# Substitutions in a minibinder against a Myb-like domain-containing protein

The target is a Myb-like domain-containing protein from Pleurodeles waltl.

Target sequence: MATVSGERAPAFTAEELEKLVDGVLRQYMLLYGPPDKQVSAHQKKGIWRAIAKEVQTLGVYHRQSTHCRKRWENLQRWTKKTAEAQLGLAS

Starting binder: FPLGEKLSESERLALIVDLVFNHIIAYAIEKLLRDPKVSEERKDELRDSLAYAREQMDEIKEILRSSR

This is the structural model for those sequences.
């Protein structure tokens, strides 16, 4: 959590992460694909809201779309570094 | 992981991380396969790695689905 709050959001559970990852990977080309395959920033916000909605169906916590995006970015950064190292793409 | 058994939180997390890892690998390989600067010998190796990554993703997804 980047801001001070009396209501700290709990860490994502594995079930929440599974739902989050499923949603992101289904929309991966629209979010992170080549420039001609990506959608507009406005449309990406809609995608993240839909993903957050799917995660919210679990009833664990009301994850806002920005929290879902930031959690994914953290996961993606770690796995991308590892993947690039394995493929010899690190520069 | 046996199909149909409930997974621990840590086991599920490890599978989710591995799923993302394989997806990113597959995406990066697909880009390399379209790169004319990459040798055909290297592309042959990459095609094998791509098939493996896709197979791993499918297996992981099935484990996660069946263990819920």

Nothing here is measured: every structure and every effect on binding is a computed prediction.

## H23F

Does H23F turn the starting design into a better or a worse binder? A far better one, by prediction, and it becomes the baseline.

Position 23, in the binder's first helix, lies against target L25 and Y28 with either side chain, though binder L19 now loses touch with target L25. Since the ring keeps the same partners, the gain probably comes from chemistry: nonpolar phenylalanine suits a leucine and a tyrosine ring better than polar histidine does.

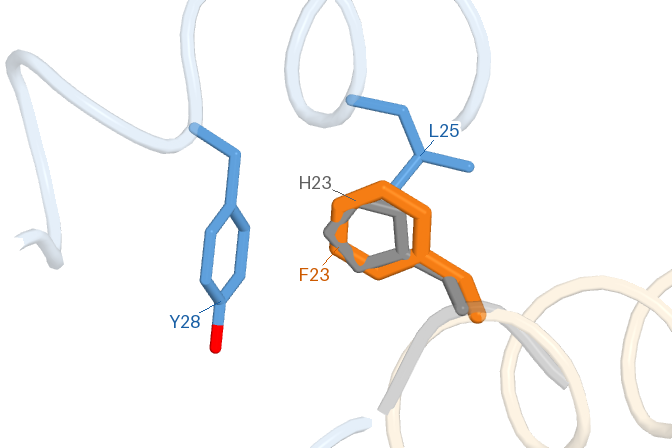
H23F beside target L25 and Y28, with the old side chain gray, the new one orange and target residues blue. Here and below, any dashes link polar atoms that lie close in one sampled model; the description keeps to bonds found in a majority of the models.

## Y27L+L32I

Is it true that Y27L+L32I would impair recognition of the target? No, predicted recognition holds steady, and the baseline stays as it is.

In the first helix, leucine at 27 keeps target Y28 but gives up M29, while isoleucine at 32 loses the contact with target L89. Binder R42 also loses its hydrogen bond to the backbone of target L87. These contacts appear dispensable here.

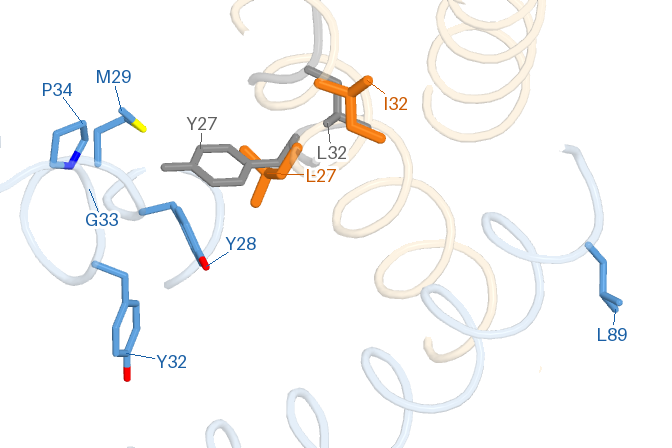
Y27L+L32I with target Y28, M29, Y32, G33, P34 and L89.

## V20A

Can V20A be regarded as beneficial for engaging the target? No, it is predicted to be severely detrimental, so valine stays.

From the first helix, binder V20 nestles among target V21, W72, L75 and T79. Alanine reaches only W72. Binder V17 and I24 pick up contacts with target L75 and W72, respectively, but apparently cannot compensate for an underfilled hydrophobic pocket.

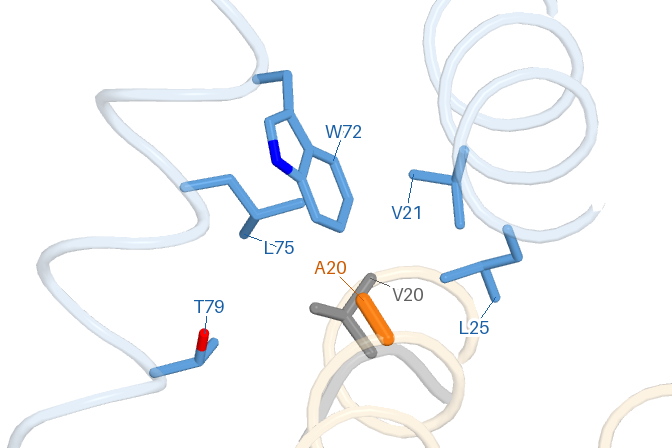
V20A among target V21, L25, W72, L75 and T79.

## F23Y+L32E

Does F23Y+L32E make the binder hold the target better? No, predicted binding is far worse, and the pair is dropped.

In the baseline, binder F23 meets target L25 and Y28, and binder L32 meets target L89. The variant cannot be placed reliably on the target, so its contacts are unknown. Bringing a hydroxyl or a charge to these nonpolar surfaces could be costly, but this step cannot apportion the blame.

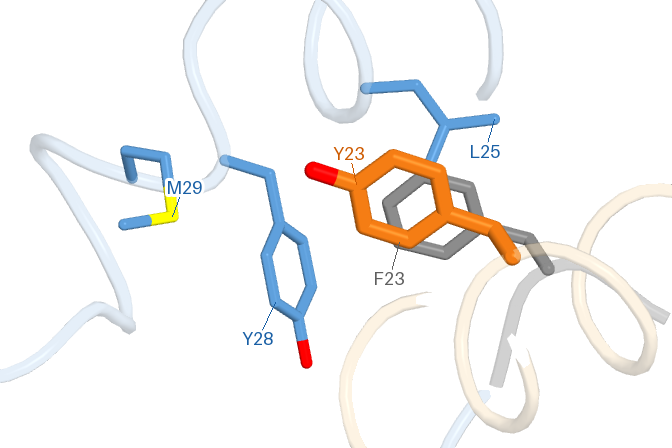
F23Y with target L25, Y28 and M29.

## L13F+I25P

Would you expect a better or a worse binder from L13F+I25P? A far worse one is predicted, and neither substitution is kept.

Both lie in the first helix. Phenylalanine at 13 retains target A14 and adds L17, whereas proline at 25 loses target A83 and L87. Binder F21 also parts from target A83, and binder I29 and R42 from target L87. Proline lacks the backbone hydrogen a helix needs, so distortion is a plausible cause, although neither substitution is tested alone.

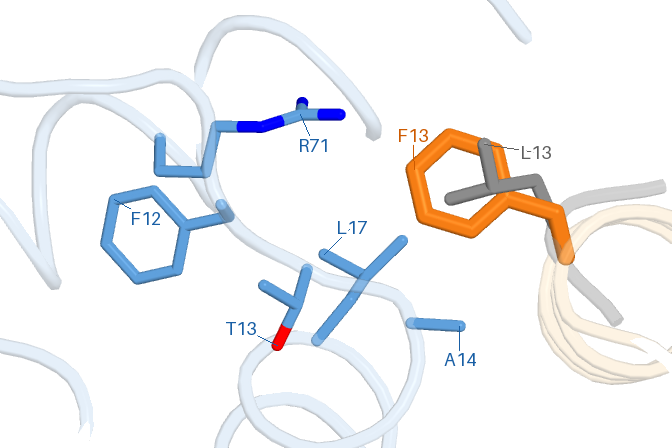
L13F with target F12, T13, A14, L17 and R71.

## V20I

Suppose someone claims that V20I would impair recognition: is that true? It is, with a large predicted loss, so valine stays.

Isoleucine touches the same target residues, V21, W72, L75 and T79, and binder L19 even regains target L25. The contacts alone do not explain the loss. Taken with the alanine result, it suggests a pocket closely matched to valine's size.

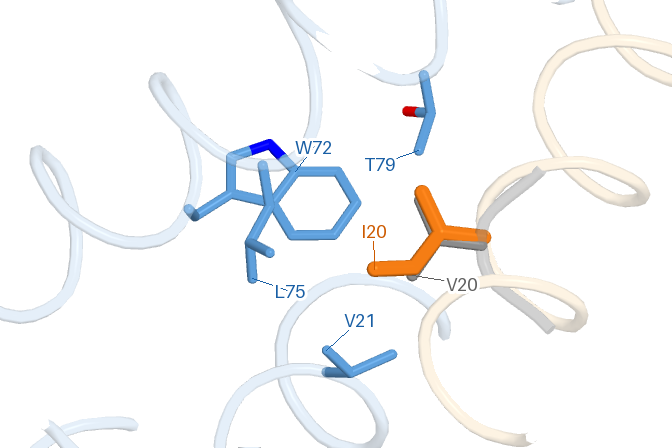
V20I among target V21, W72, L75 and T79.

## R42D

Can we count R42D as a benefit to engagement? No, it is detrimental in the prediction and is left behind.

Binder R42, in the second helix, donates a hydrogen bond to the backbone of target L87, while aspartate makes no lasting contact. That bond also vanishes with Y27L+L32I at no evident cost, so aspartate's negative charge or its poor fit in helices may matter more.

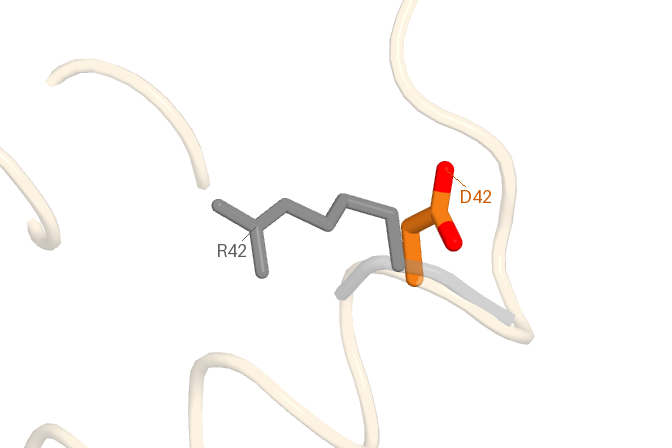
R42D with the old binder laid onto the new pose and no target residue near enough to draw.

## V17F

Does V17F improve binding? No, computed binding stays about the same, and the baseline keeps valine.

Binder V17, in the first helix, only grazes target L75 and T79, while phenylalanine settles against L75. The firmer contact brings no clear reward, which suggests that this position has room for bulk but little need of it.

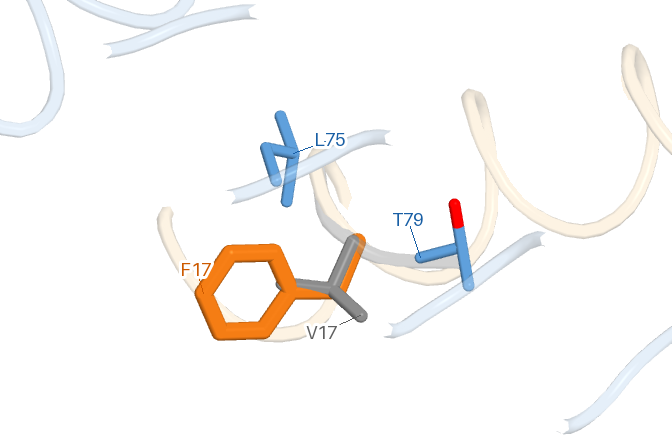
V17F beside target L75 and T79.

## E9K

Is the binder better or worse with E9K? Far worse, by prediction, so glutamate stays.

Near the start of the first helix, binder E9 rests against target A14 and hydrogen-bonds to its backbone. Lysine loses the bond and merely brushes A14. That alanine sits at the beginning of a target helix, where exposed backbone NH groups generally welcome a negative charge, so a positive one is probably a poor match.

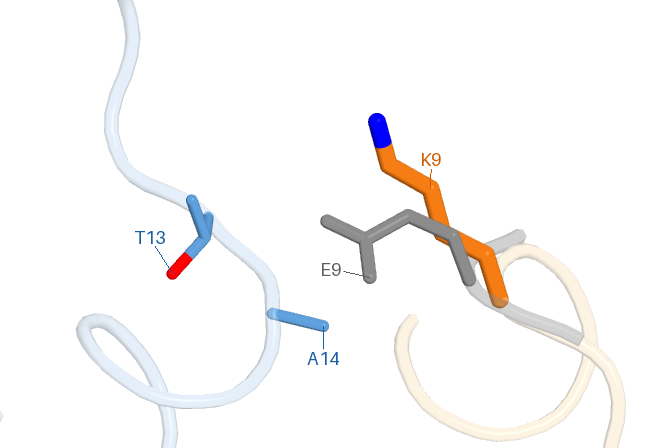
E9K beside target T13 and A14.

## E9N

Would it be true to say that E9N impairs recognition? Yes, predicted recognition suffers, and the baseline is unchanged.

Asparagine also loses the backbone bond and scarcely reaches target A14, and binder I16 loses its own contact with that residue. The penalty is smaller than with lysine, consistent with a site that prefers a negative side chain to a shorter neutral one, and either to a positive one.

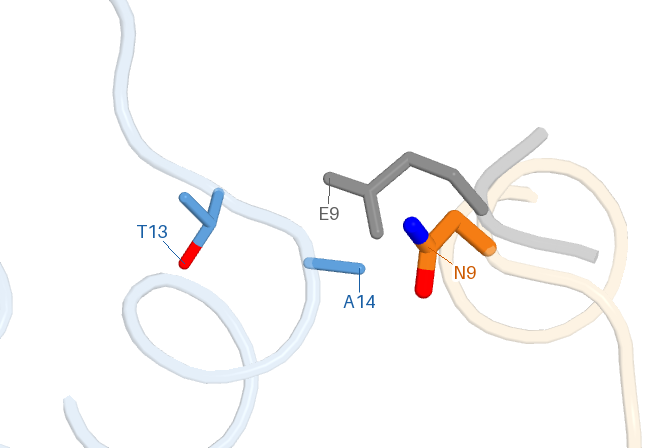
E9N beside target T13 and A14.

## R68H

Should R68H be considered beneficial for engagement? No, it is predicted to be inconsequential and is not carried forward.

R68, the binder's last residue, forms a salt bridge with target E18 that histidine does not replace. A bridge from a loop at the chain's end may be worth little, especially as binder R12 also pairs with target E18.

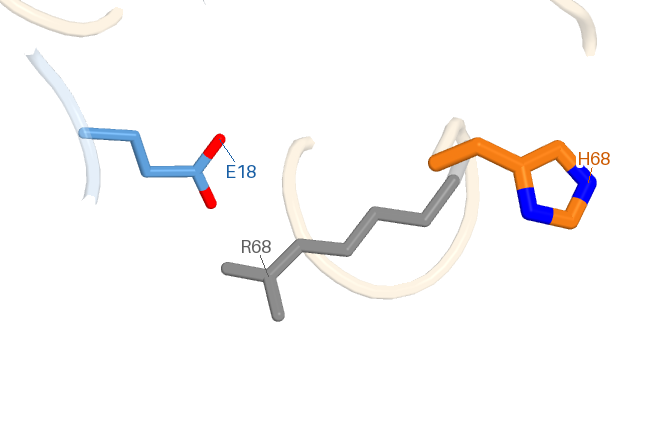
R68H with target E18.

## L64A

Does the binder grip the target better with L64A? No, modelled binding is worse, so leucine stays.

Binder L64, in the second helix, leans on target E18, and alanine is too short to keep that contact. Leucine may cover the nonpolar stem of the glutamate, and it could also help brace the binder's own helices.

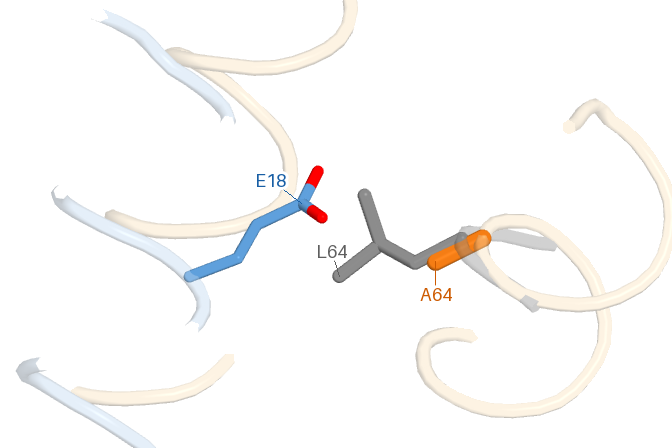
L64A with target E18.

## F23M

Which does F23M give us, a better or a worse binder? The prediction is a far worse one, and phenylalanine stays.

The ring at binder position 23 lies against target L25 and Y28, but with methionine no dependable bound arrangement emerges for comparison. Hydrophobicity alone seems insufficient. Across the variants at this position, the likeliest requirement is a ring that is both flat and nonpolar.

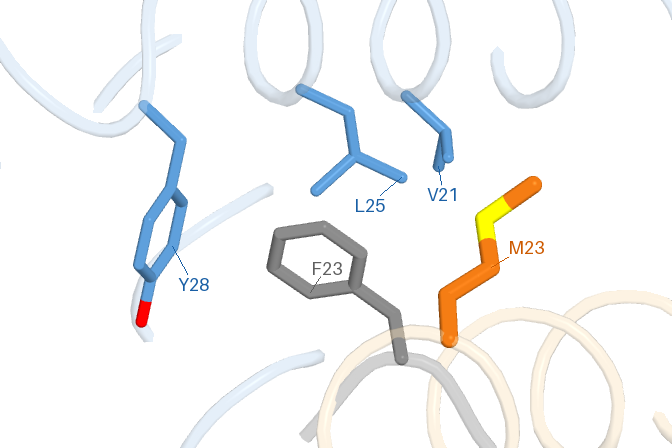
F23M with target V21, L25 and Y28.

## F21I

True or false: would F21I impair recognition? False; predicted recognition improves, and F21I joins H23F in the baseline.

In the first helix, binder F21 touches target T79, T82, A83 and Q86, and isoleucine keeps all but Q86. Meanwhile, binder R12 gains a contact with target A14, and binder V20 loses target L75. A more compact hydrophobic side chain may sit more comfortably against the small residues on this face of the target helix.

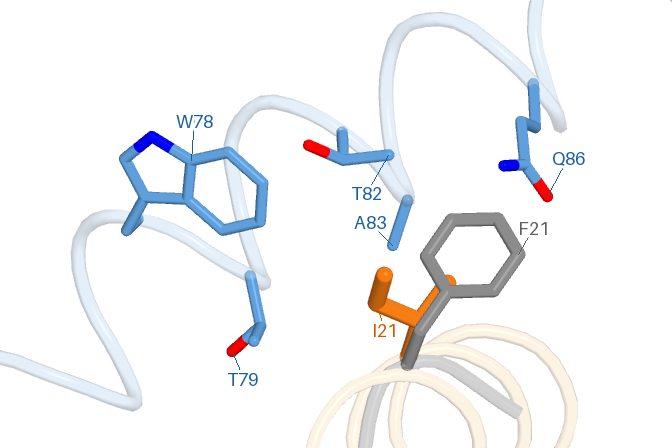
F21I with target W78, T79, T82, A83 and Q86.

## I25V+S49W

Can I25V+S49W be called beneficial for engagement? No, the pair makes little predicted difference and is not kept.

Valine at binder position 25 holds on to target A83 but loses Q86. In the second helix, tryptophan at 49 reaches target Q86 and L87, where serine has no stable contact. Binder R12 also slips from target A14. Gains and losses may cancel, or each substitution may simply matter little.

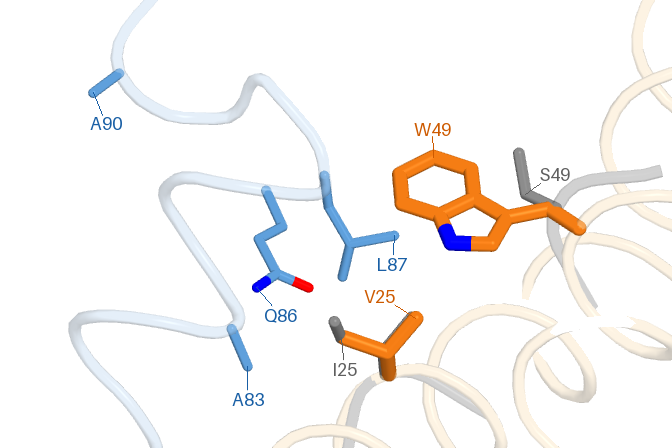
I25V+S49W with target A83, Q86, L87 and A90.

## R42T

Does R42T strengthen binding? No, it is expected to stay about the same, and the baseline keeps arginine.

In this baseline, binder R42 no longer has a persistent target contact, and threonine makes none either. There seems to be little to lose here. The contrast with R42D could reflect either the side chain or the changed baseline.

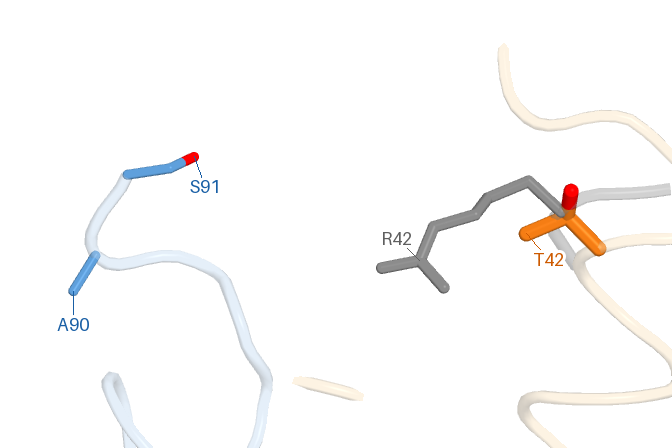
R42T with target A90 and S91.

## I24H+K61R

How would you judge I24H+K61R: a better or a worse binder? A better one, by prediction, and both substitutions enter the baseline.

In the first helix, binder I24 contacts target T79, K80 and A83. Histidine gives up A83 and adds target Y28 and Q76, and its polar ring may suit these aromatic and polar neighbors. In the second helix, arginine at 61 just skims target L25, where lysine makes no regular contact. The contacts change more at 24, but neither substitution can be credited alone.

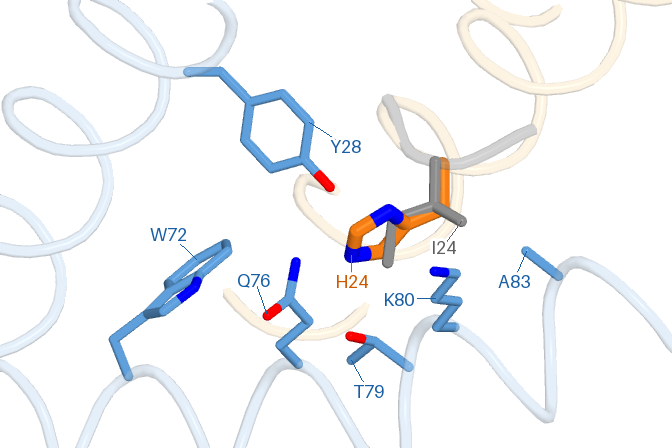
I24H among target Y28, W72, Q76, T79, K80 and A83.

## F21I+H23F+I24H+K61R

The best design of the series carries F21I+H23F+I24H+K61R. It is predicted to bind far better than the start, and its interface is modelled with confidence.

Final binder: FPLGEKLSESERLALIVDLVINFHIAYAIEKLLRDPKVSEERKDELRDSLAYAREQMDEIREILRSSR

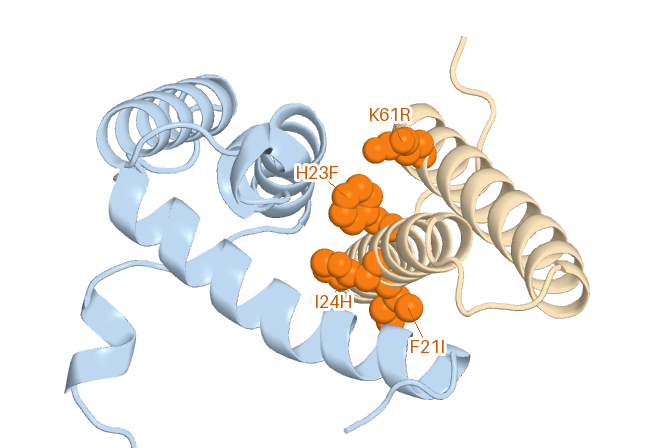
The whole final complex, with the target pale blue, the binder pale orange and the side chains that differ from the start as orange spheres.

## What does this target want from a binder?

The predictions favor a first helix with closely fitted hydrophobic side chains: valine at 20 against target V21, W72 and T79, compact isoleucine at 21 against target T79, T82 and A83, and phenylalanine at 23 against target L25 and Y28. Binder L13, I16, I25, Y27 and I29 extend that surface.

Around this core, they favor glutamate at 9 for the backbone of target A14, leucine at 64 against target E18, and histidine at 24 together with arginine at 61. Binder R12 keeps a salt bridge with target E18, though its worth is untested. Binder positions 17, 27, 49 and 68 appear more tolerant.

The predictions argue against shrinking or enlarging binder V20, replacing the nonpolar ring at 23, removing or reversing the charge at 9, trimming L64 and placing aspartate at 42. Proline within the first helix is probably also best avoided, although that evidence comes from a paired substitution.